The target was a type II toxin-antitoxin system RelE/ParE family toxin from Euryarchaeota.

Target sequence: MSYRVKVHRRVEKFLKTIPKKEKERIKVLILSLENPYEVPHVRVKGEKGVYRARVGKYRILYSVFEEEGLVLVLKVDKRERVYG

Starting nanobody, numbered sequentially along the chain: QVQLVESGGGLVQPGGSLRLSCAASGSISSFGVMGWYRQAPGKQRELVAHIYDGGGTKYADSVKGRFTISRDNAKNTVYLQMNSLKPEDTAVYYCNEVTATDDSSDWGEIKPTNSWGQGTQVTVSS

This is the structural model for those sequences.
Amino acid sequence: MSYRVKVHRRVEKFLKTIPKKEKERIKVLILSLENPYEVPHVRVKGEKGVYRARVGKYRILYSVFEEEGLVLVLKVDKRERVYG
Amino acid sequence: QVQLVESGGGLVQPGGSLRLSCAASGSISSFGVMGWYRQAPGKQRELVAHIYDGGGTKYADSVKGRFTISRDNAKNTVYLQMNSLKPEDTAVYYCNEVTATDDSSDWGEIKPTNSWGQGTQVTVSS
């Protein structure tokens, strides 16, 4: 059973700002979220049903709603630099 | 909007090959993914393959190793090369683009458009 995949408008806007090759890799991951547990991911601690996947230097944040058969792609960004 | 015309179907014996074409006119949507789908009598339409605007591909398990989706950007055409055909591949084959269809002001759903063509019949029979 495949999940329906929805993307937030900010994800669409972000994809317009990055190179074609990197955008394609992210699109491949987004379509793969029809089967969300088959995508390499980590769980977001303290947030039930929220996951993060990595594609190169980008991170993709998404929520899985099992009852609804739905995945919401919330955000795509670059890895941030953080000073301790 | 894009208009899509499927062609290349026909009658073929088991083990045979066919090449389907999907001629596109107009601009493909911002998501930029094309797909082949098929519908056998009495069954729901199912995904066969996706191709991305950068050339990446994904296949249904039932066709892996036998079918190849490809794209000629100069001709604005997507192909499906079907080898080692089986009777179970008998269906009407459709192409469509995958787009982020507006679901609300903040969300788009990733799915094929609602604009399906006539399709092209593939029949695998001895």
């Amino acid at each position: 059973m495949s999940y329906r995949v929805k993307v937030h408008r900010r994800v669409e806007k972000f994809l317009k700002t990055i190179p074609k090759k990197e955008k394609e890799r992210i699109k491949v991951l987004i379509l793969s979220l029809e089967n969300p547990y088959e995508v390499p991911h980590v769980r977001v601690k303290g947030e039930k049903g929220v996951y993060r996947a990595r594609v190169g230097k980008y991170r993709i944040l998404y929520s899985v709603f099992e009852e609804e058969g739905l995945v919401l792609v919330l955000k795509v960004d670059k890895r941030e630099r953080v000073y301790g | 909007q894009v208009q899509l015309v499927e062609s290349g179907g026909g009658l073929v014996q088991p083990g045979g090959s066919l090449r389907l074409s999907c001629a596109a006119s107009g601009s493909i949507s911002s998501f930029g993914v094309m797909g082949w789908y098929r519908q056998a009598p009495g069954k729901q339409r199912e995904l066969v393959a996706h191709i991305y605007d950068g050339g990446g591909t994904k296949y249904a398990d039932s066709v892996k190793g036998r079918f190849t989706i490809s794209r000629d950007n100069a001709k604005n055409t997507v192909y499906l090369q079907m080898n080692s055909l089986k009777p179970e591949d008998t269906a009407v084959y459709y192409c469509n683009e995958v787009t982020a269809t507006d679901d609300s002001s903040d969300w788009g759903e990733i799915k094929p458009t609602n604009s399906w063509g006539q399709g092209t019949q593939v029949t695998v029979s001895s």

All structures and effects below were computed, and none was confirmed by experiment.

## Design 1

Lys58Arg and Gly108Leu together were predicted to benefit binding. In the binder's CDR2, Lys58 had only grazed target Ser32, whereas arginine formed a salt bridge with target Glu34. In CDR3, Leu108 kept glycine's backbone hydrogen bond to target Val7 and added packing against Val7, Arg9 and Glu12. Either gain could have mattered, and both changes were carried forward.

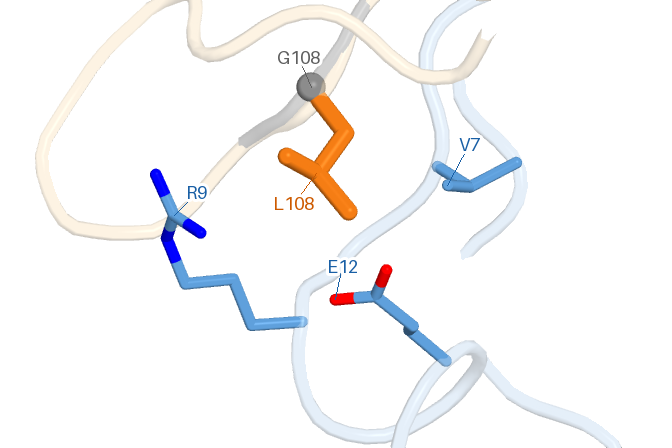
Gly108Leu beside target Val7, Arg9 and Glu12, with the old side chain gray, the new one orange and target residues blue. Throughout, dashed lines are the polar contacts of just the one model drawn; the text counts only contacts that most of the models share.

## Design 2

Arg58Phe with Leu108Val produced weaker predicted binding than the best design so far. Uncharged Phe58 lost the salt bridge to target Glu34 and found no steady replacement. The shorter Val108 still met target Val7 and Glu12 but no longer packed against Arg9. Neither change was kept.

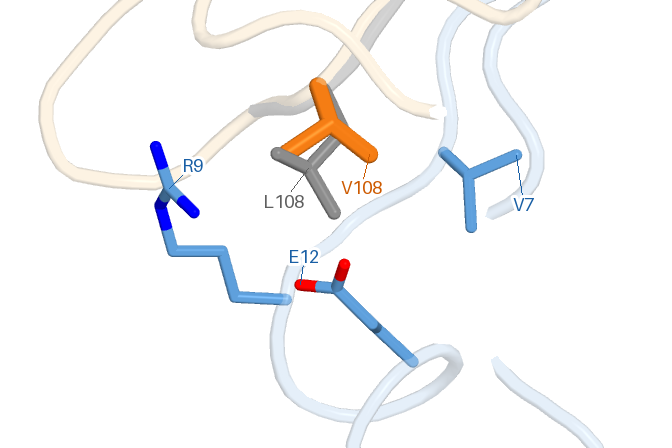
Leu108Val beside target Val7, Arg9 and Glu12.

## Design 3

Modelled binding with Ala100Gly and Asp103Gly, both in CDR3, worsened greatly. Binder position 100 had no steady contact before or after, but Asp103 had packed against target Lys6 and formed a salt bridge with it, and glycine did neither. Two new glycines may also have loosened the loop. The pair was dropped.

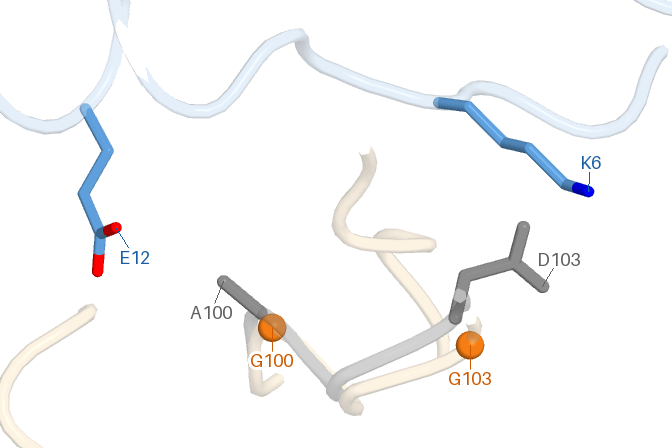
Asp103Gly and Ala100Gly with target Lys6 and Glu12.

## Design 4

Asp106Trp and Trp107Asn came next, and predicted binding fell sharply. Binder Asp106 had packed against target His8 and shared a backbone hydrogen bond with Arg9. Binder Trp107 had covered target Lys6, Val7, His8, Leu72 and Leu74, a partly hydrophobic strand surface that a small, polar asparagine would probably cover poorly. The variant could not be placed reliably, so its contacts were unknown, and it was discarded.

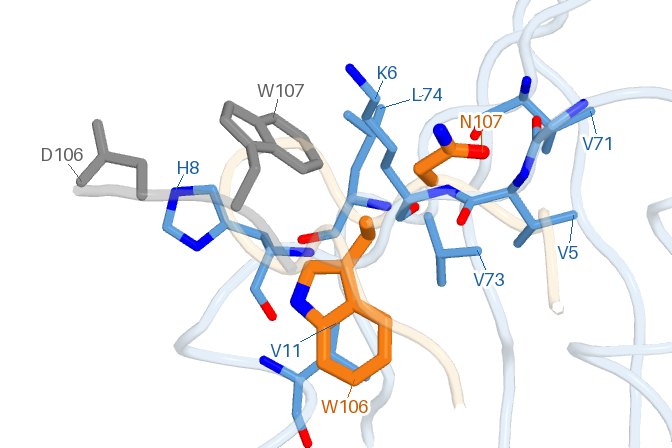
Asp106Trp and Trp107Asn overlaid on the earlier design's pose, near target Lys6, His8 and Leu74.

## Design 5

Our model estimated that Trp107Phe, Ile110Val and Pro112Gly greatly diminished binding. Binder Ile110 had packed against target Val7 and Leu31 and bonded to the backbone of Val5, while binder Pro112 had no steady contact. Smaller side chains and the loss of a rigid proline might have unsettled CDR3, but with no dependable binding position the cause remained unclear. The best design so far stood.

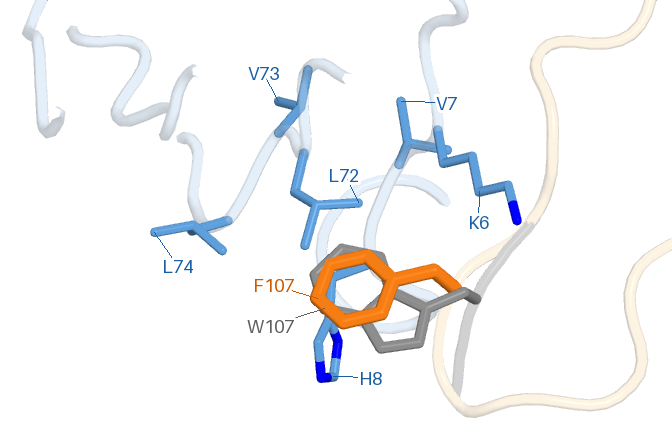
Trp107Phe among target Lys6, Val7, His8, Leu72 and Leu74.

## Design 6

Leu108Phe and Glu109Tyr were expected to make the binder inferior to the best design so far. Phe108 met the same target residues as leucine, and Tyr109 kept the packing on target Lys6 while adding packing and a hydrogen bond with Arg4. Binder Trp107 gained a backbone hydrogen bond to target Arg9 as Ser104 lost one. These contacts did not explain the decline, though removing an acid beside basic residues may have contributed. Both changes were dropped.

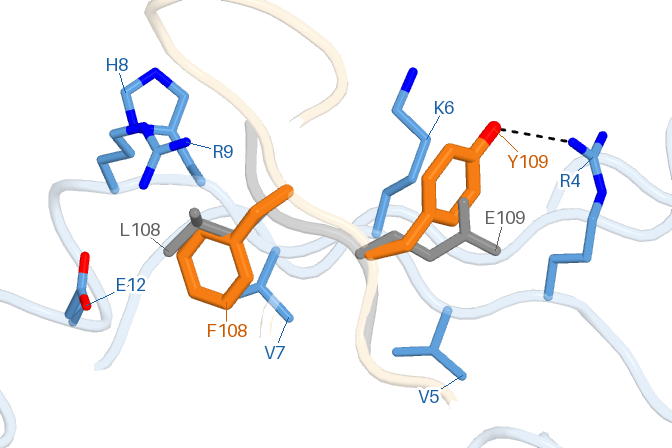
Leu108Phe and Glu109Tyr with target Arg4, Lys6, Val7, Arg9 and Glu12.

## Design 7

Gly56Leu and Trp107Phe were computed to be beneficial for binding. Gly56 in CDR2 had made no steady contact, whereas leucine packed against Glu24 and Val28 on a target helix. Phe107 covered the same residues as tryptophan, suggesting that a smaller ring sufficed and that this change alone had not undone Design 5. Binder Arg58 traded its salt bridge for packing on target Val28, and Asp53 was no longer close to the like charge of target Glu24. This became the best design so far.

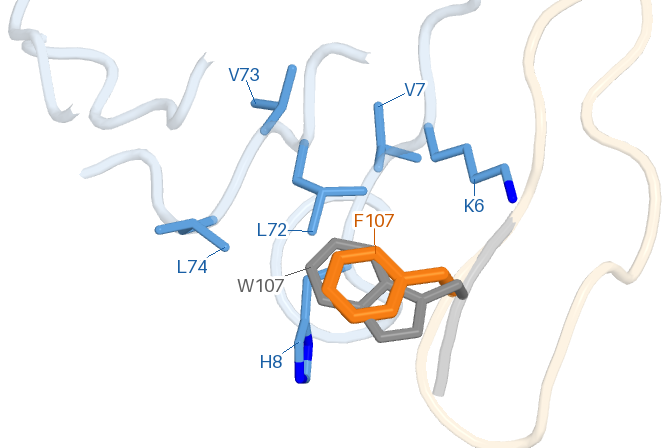
Trp107Phe with target Lys6, Val7, His8, Leu72 and Leu74.

## Design 8

Phe31Tyr, Ser105Gln and Leu108His yielded much weaker predicted binding. In CDR1, Phe31 had packed against target Lys27, Ile30 and Leu31 and made a backbone hydrogen bond to Lys27; tyrosine kept only the Lys27 packing. Gln105 lost serine's bond to target Arg9, and His108 stopped packing on target Val7 and Glu12. The more polar groups at 31 and 108 probably suited these partly nonpolar surfaces less well. None of the changes was retained.

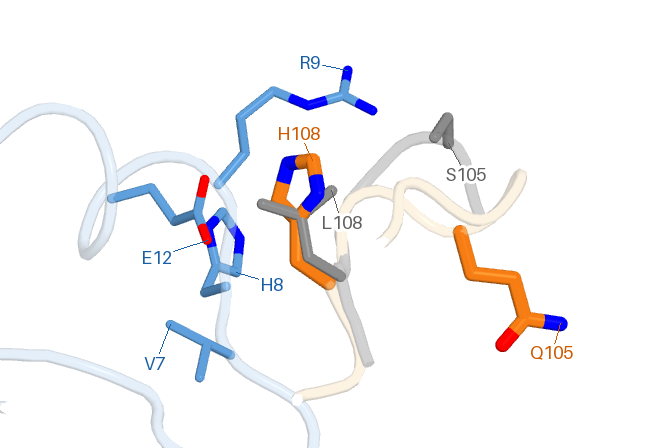
Leu108His and Ser105Gln near target Val7, His8, Arg9 and Glu12.

## Design 9

Predicted binding with Ser29Gly, Tyr52Gly and Thr99Val improved. Binder positions 29 and 99 had no steady contacts in either form. Tyr52 had packed against target Glu24, Lys27, Val28 and Leu31, while glycine only brushed Glu24. However, binder Leu56 now reached target Arg25, and Asp53 gained a backbone hydrogen bond to target Glu24 despite their like charges. Removing the ring may have let CDR2 settle against the helix, though no change was tested alone. All three were carried forward.

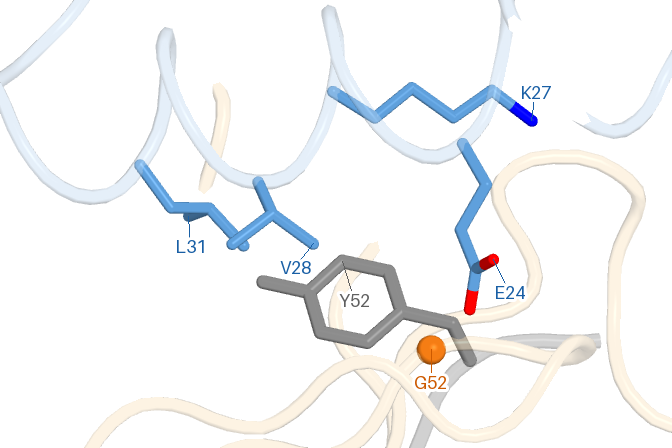
Tyr52Gly facing target Glu24, Lys27, Val28 and Leu31.

## Design 10

With Arg58Lys and Asp103Arg, computed binding dropped steeply. In the best design so far, binder Arg58 again formed a salt bridge with target Glu34 and packed on Ser32; lysine only skimmed Val28 and Ser32. Arg103 lost the salt bridge and packing with target Lys6, plausibly because the two positive charges repelled. The changes were discarded.

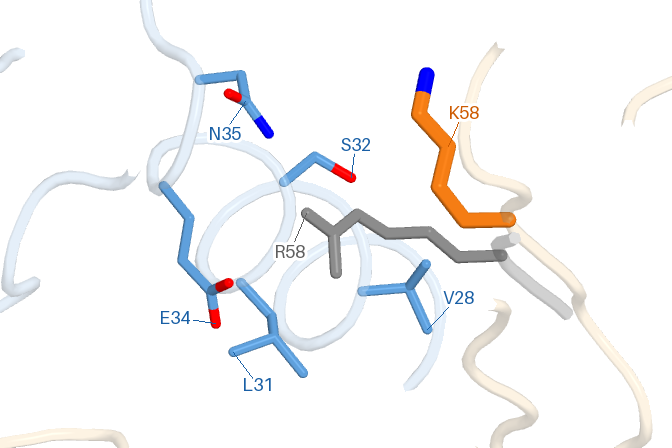
Arg58Lys near target Val28, Ser32 and Glu34.

## Design 11

The model estimated that Asp53Thr, Ser104Lys and Ser105Glu severely reduced binding. Thr53 removed the like-charge pairing with target Glu24 but also lost the backbone hydrogen bond to it. Both binder serines had made backbone hydrogen bonds to target Arg9, and neither replacement held a steady contact, perhaps because long, charged side chains shifted the loop. Nothing was kept.

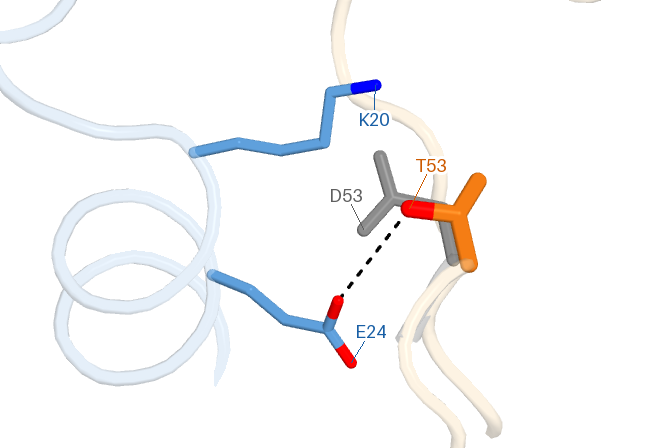
Asp53Thr near target Lys20 and Glu24.

## Design 12

Val98Thr and Asp102Tyr, both in CDR3, were predicted to leave the binder far inferior to the best design so far. Thr98 still packed against target Leu31, but Tyr102 replaced a salt bridge to target Arg9 with packing alone. Binder Ser30, Arg58 and Ser104 also lost polar contacts, suggesting a wider disturbance. The pair was dropped.

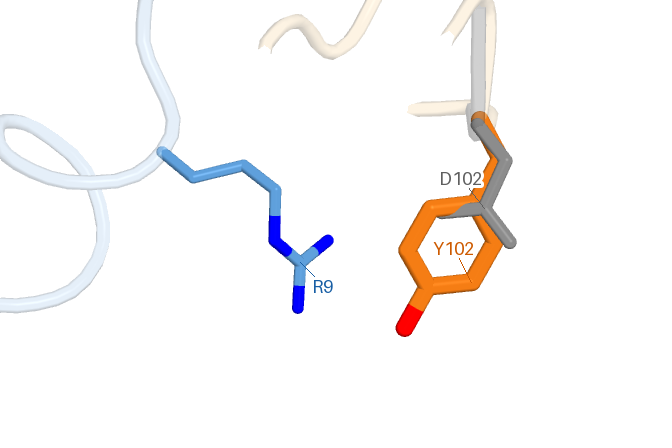
Asp102Tyr beside target Arg9.

## Design 13

For predicted binding, Phe31Trp and His50Ile were about neutral. Trp31 stayed against target Lys27, hydrogen bonding to its backbone, and packed on Ile30 instead of Leu31. In CDR2, Ile50 extended histidine's contact with target Leu31 to Val28 and Ser32. Binder Leu47 gained packing while Val33 lost it and Ser30 lost its hydrogen bond, so gains and losses may have cancelled. The best design so far remained in place.

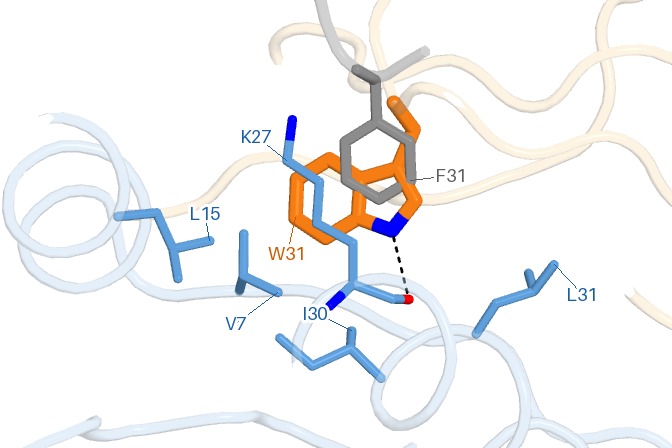
Phe31Trp near target Lys27, Ile30 and Leu31.

## Design 14

Ser30Asp and Gly52Arg gave far weaker modelled binding. Asp30 kept serine's backbone hydrogen bond to target Lys27, and Arg52 added a salt bridge with target Glu24 and packing on Lys27 and Val28. Yet binder Phe31, Asp53 and Gly54 all lost backbone hydrogen bonds to that helix, so the bulky arginine may have pushed the loops away. Neither change was retained.

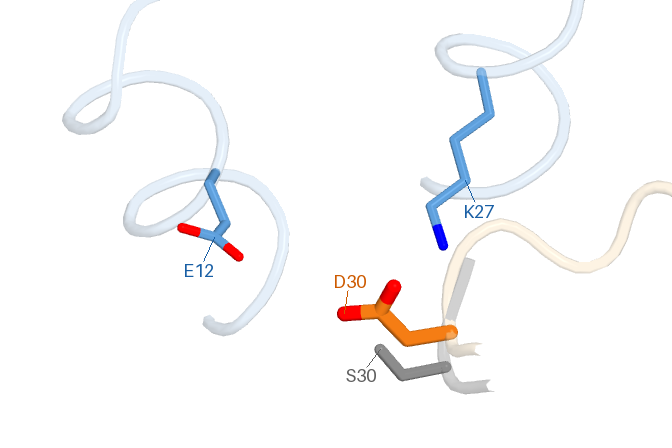
Ser30Asp with target Glu12 and Lys27.

## Design 15

Computed binding with Phe31Ile and Ser104Gly worsened. Ile31 kept the backbone hydrogen bond to target Lys27 but lost the ring's packing on Lys27 and Leu31, suggesting that hydrophobicity alone was insufficient there. Gly104 lost the bond to target Arg9 and hardly reached it. Both changes were set aside.

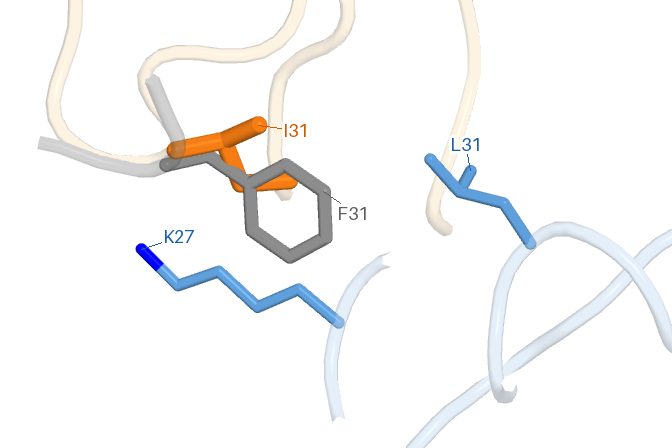
Phe31Ile beside target Lys27 and Leu31.

## Design 16

For Ser30Asn with Arg58Lys, the prediction was reduced binding. Asn30 lost the backbone hydrogen bond to target Lys27, and Lys58 again failed to pair with target Glu34. Arginine's longer reach and broader charged group probably suited that site better. The changes were not kept.

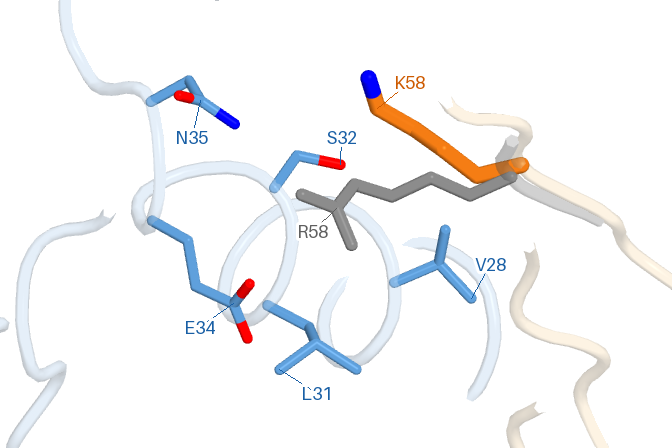
Arg58Lys with target Ser32 and Glu34.

## Design 17

Our model estimated that Arg58Pro and Asp106Asn greatly diminished binding. Asn106 preserved the backbone hydrogen bond with target Arg9, while Pro58 exchanged the contacts with target Ser32 and Glu34 for packing on Val28. Binder Asp53 gained a salt bridge with target Lys20, but Gly55 and Leu56 lost their hold on target Glu24, suggesting that proline distorted CDR2. The pair was discarded.

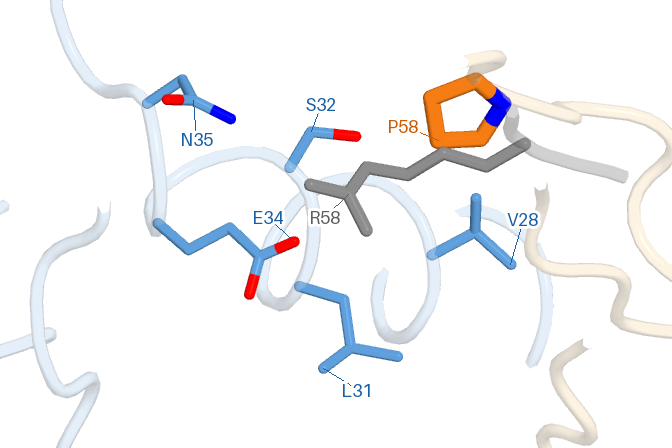
Arg58Pro near target Val28, Ser32 and Glu34.

## The best design and the target's preferences

Design 9 was the best overall, with a confidently modelled interface and far better predicted binding than the start. It carried Ser29Gly, Tyr52Gly, Gly56Leu, Lys58Arg, Thr99Val, Trp107Phe and Gly108Leu.

Final sequence: QVQLVESGGGLVQPGGSLRLSCAASGSIGSFGVMGWYRQAPGKQRELVAHIGDGGLTRYADSVKGRFTISRDNAKNTVYLQMNSLKPEDTAVYYCNEVVATDDSSDFLEIKPTNSWGQGTQVTVSS

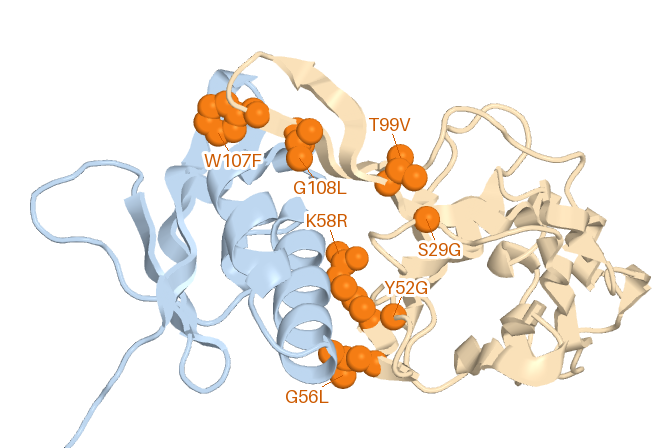
The final complex, with the target pale blue, the binder pale orange and side chains that differ from the start as orange spheres.

Because changes always came in groups, preferences at single positions remained inferences. Along the target's strand, the predictions favored CDR3 backbone bonds to Val5, Val7 and Arg9, with an aromatic ring at binder position 107, leucine at 108 and isoleucine at 110. They also favored binder Asp102 and Asp103 opposite target Arg9 and Lys6, and small serines at 104 and 105.

On the helical face, the predictions favored phenylalanine or tryptophan at binder position 31 against target Lys27, leucine at 56 against target Val28, and arginine at 58 within reach of target Glu34. Glycine at 52 accompanied a run of CDR2 backbone bonds to target Glu24. They argued against removing the CDR3 acids, placing polar side chains at 107 or 108, replacing Arg58, and adding bulk that cost backbone hydrogen bonds, even in exchange for a new salt bridge.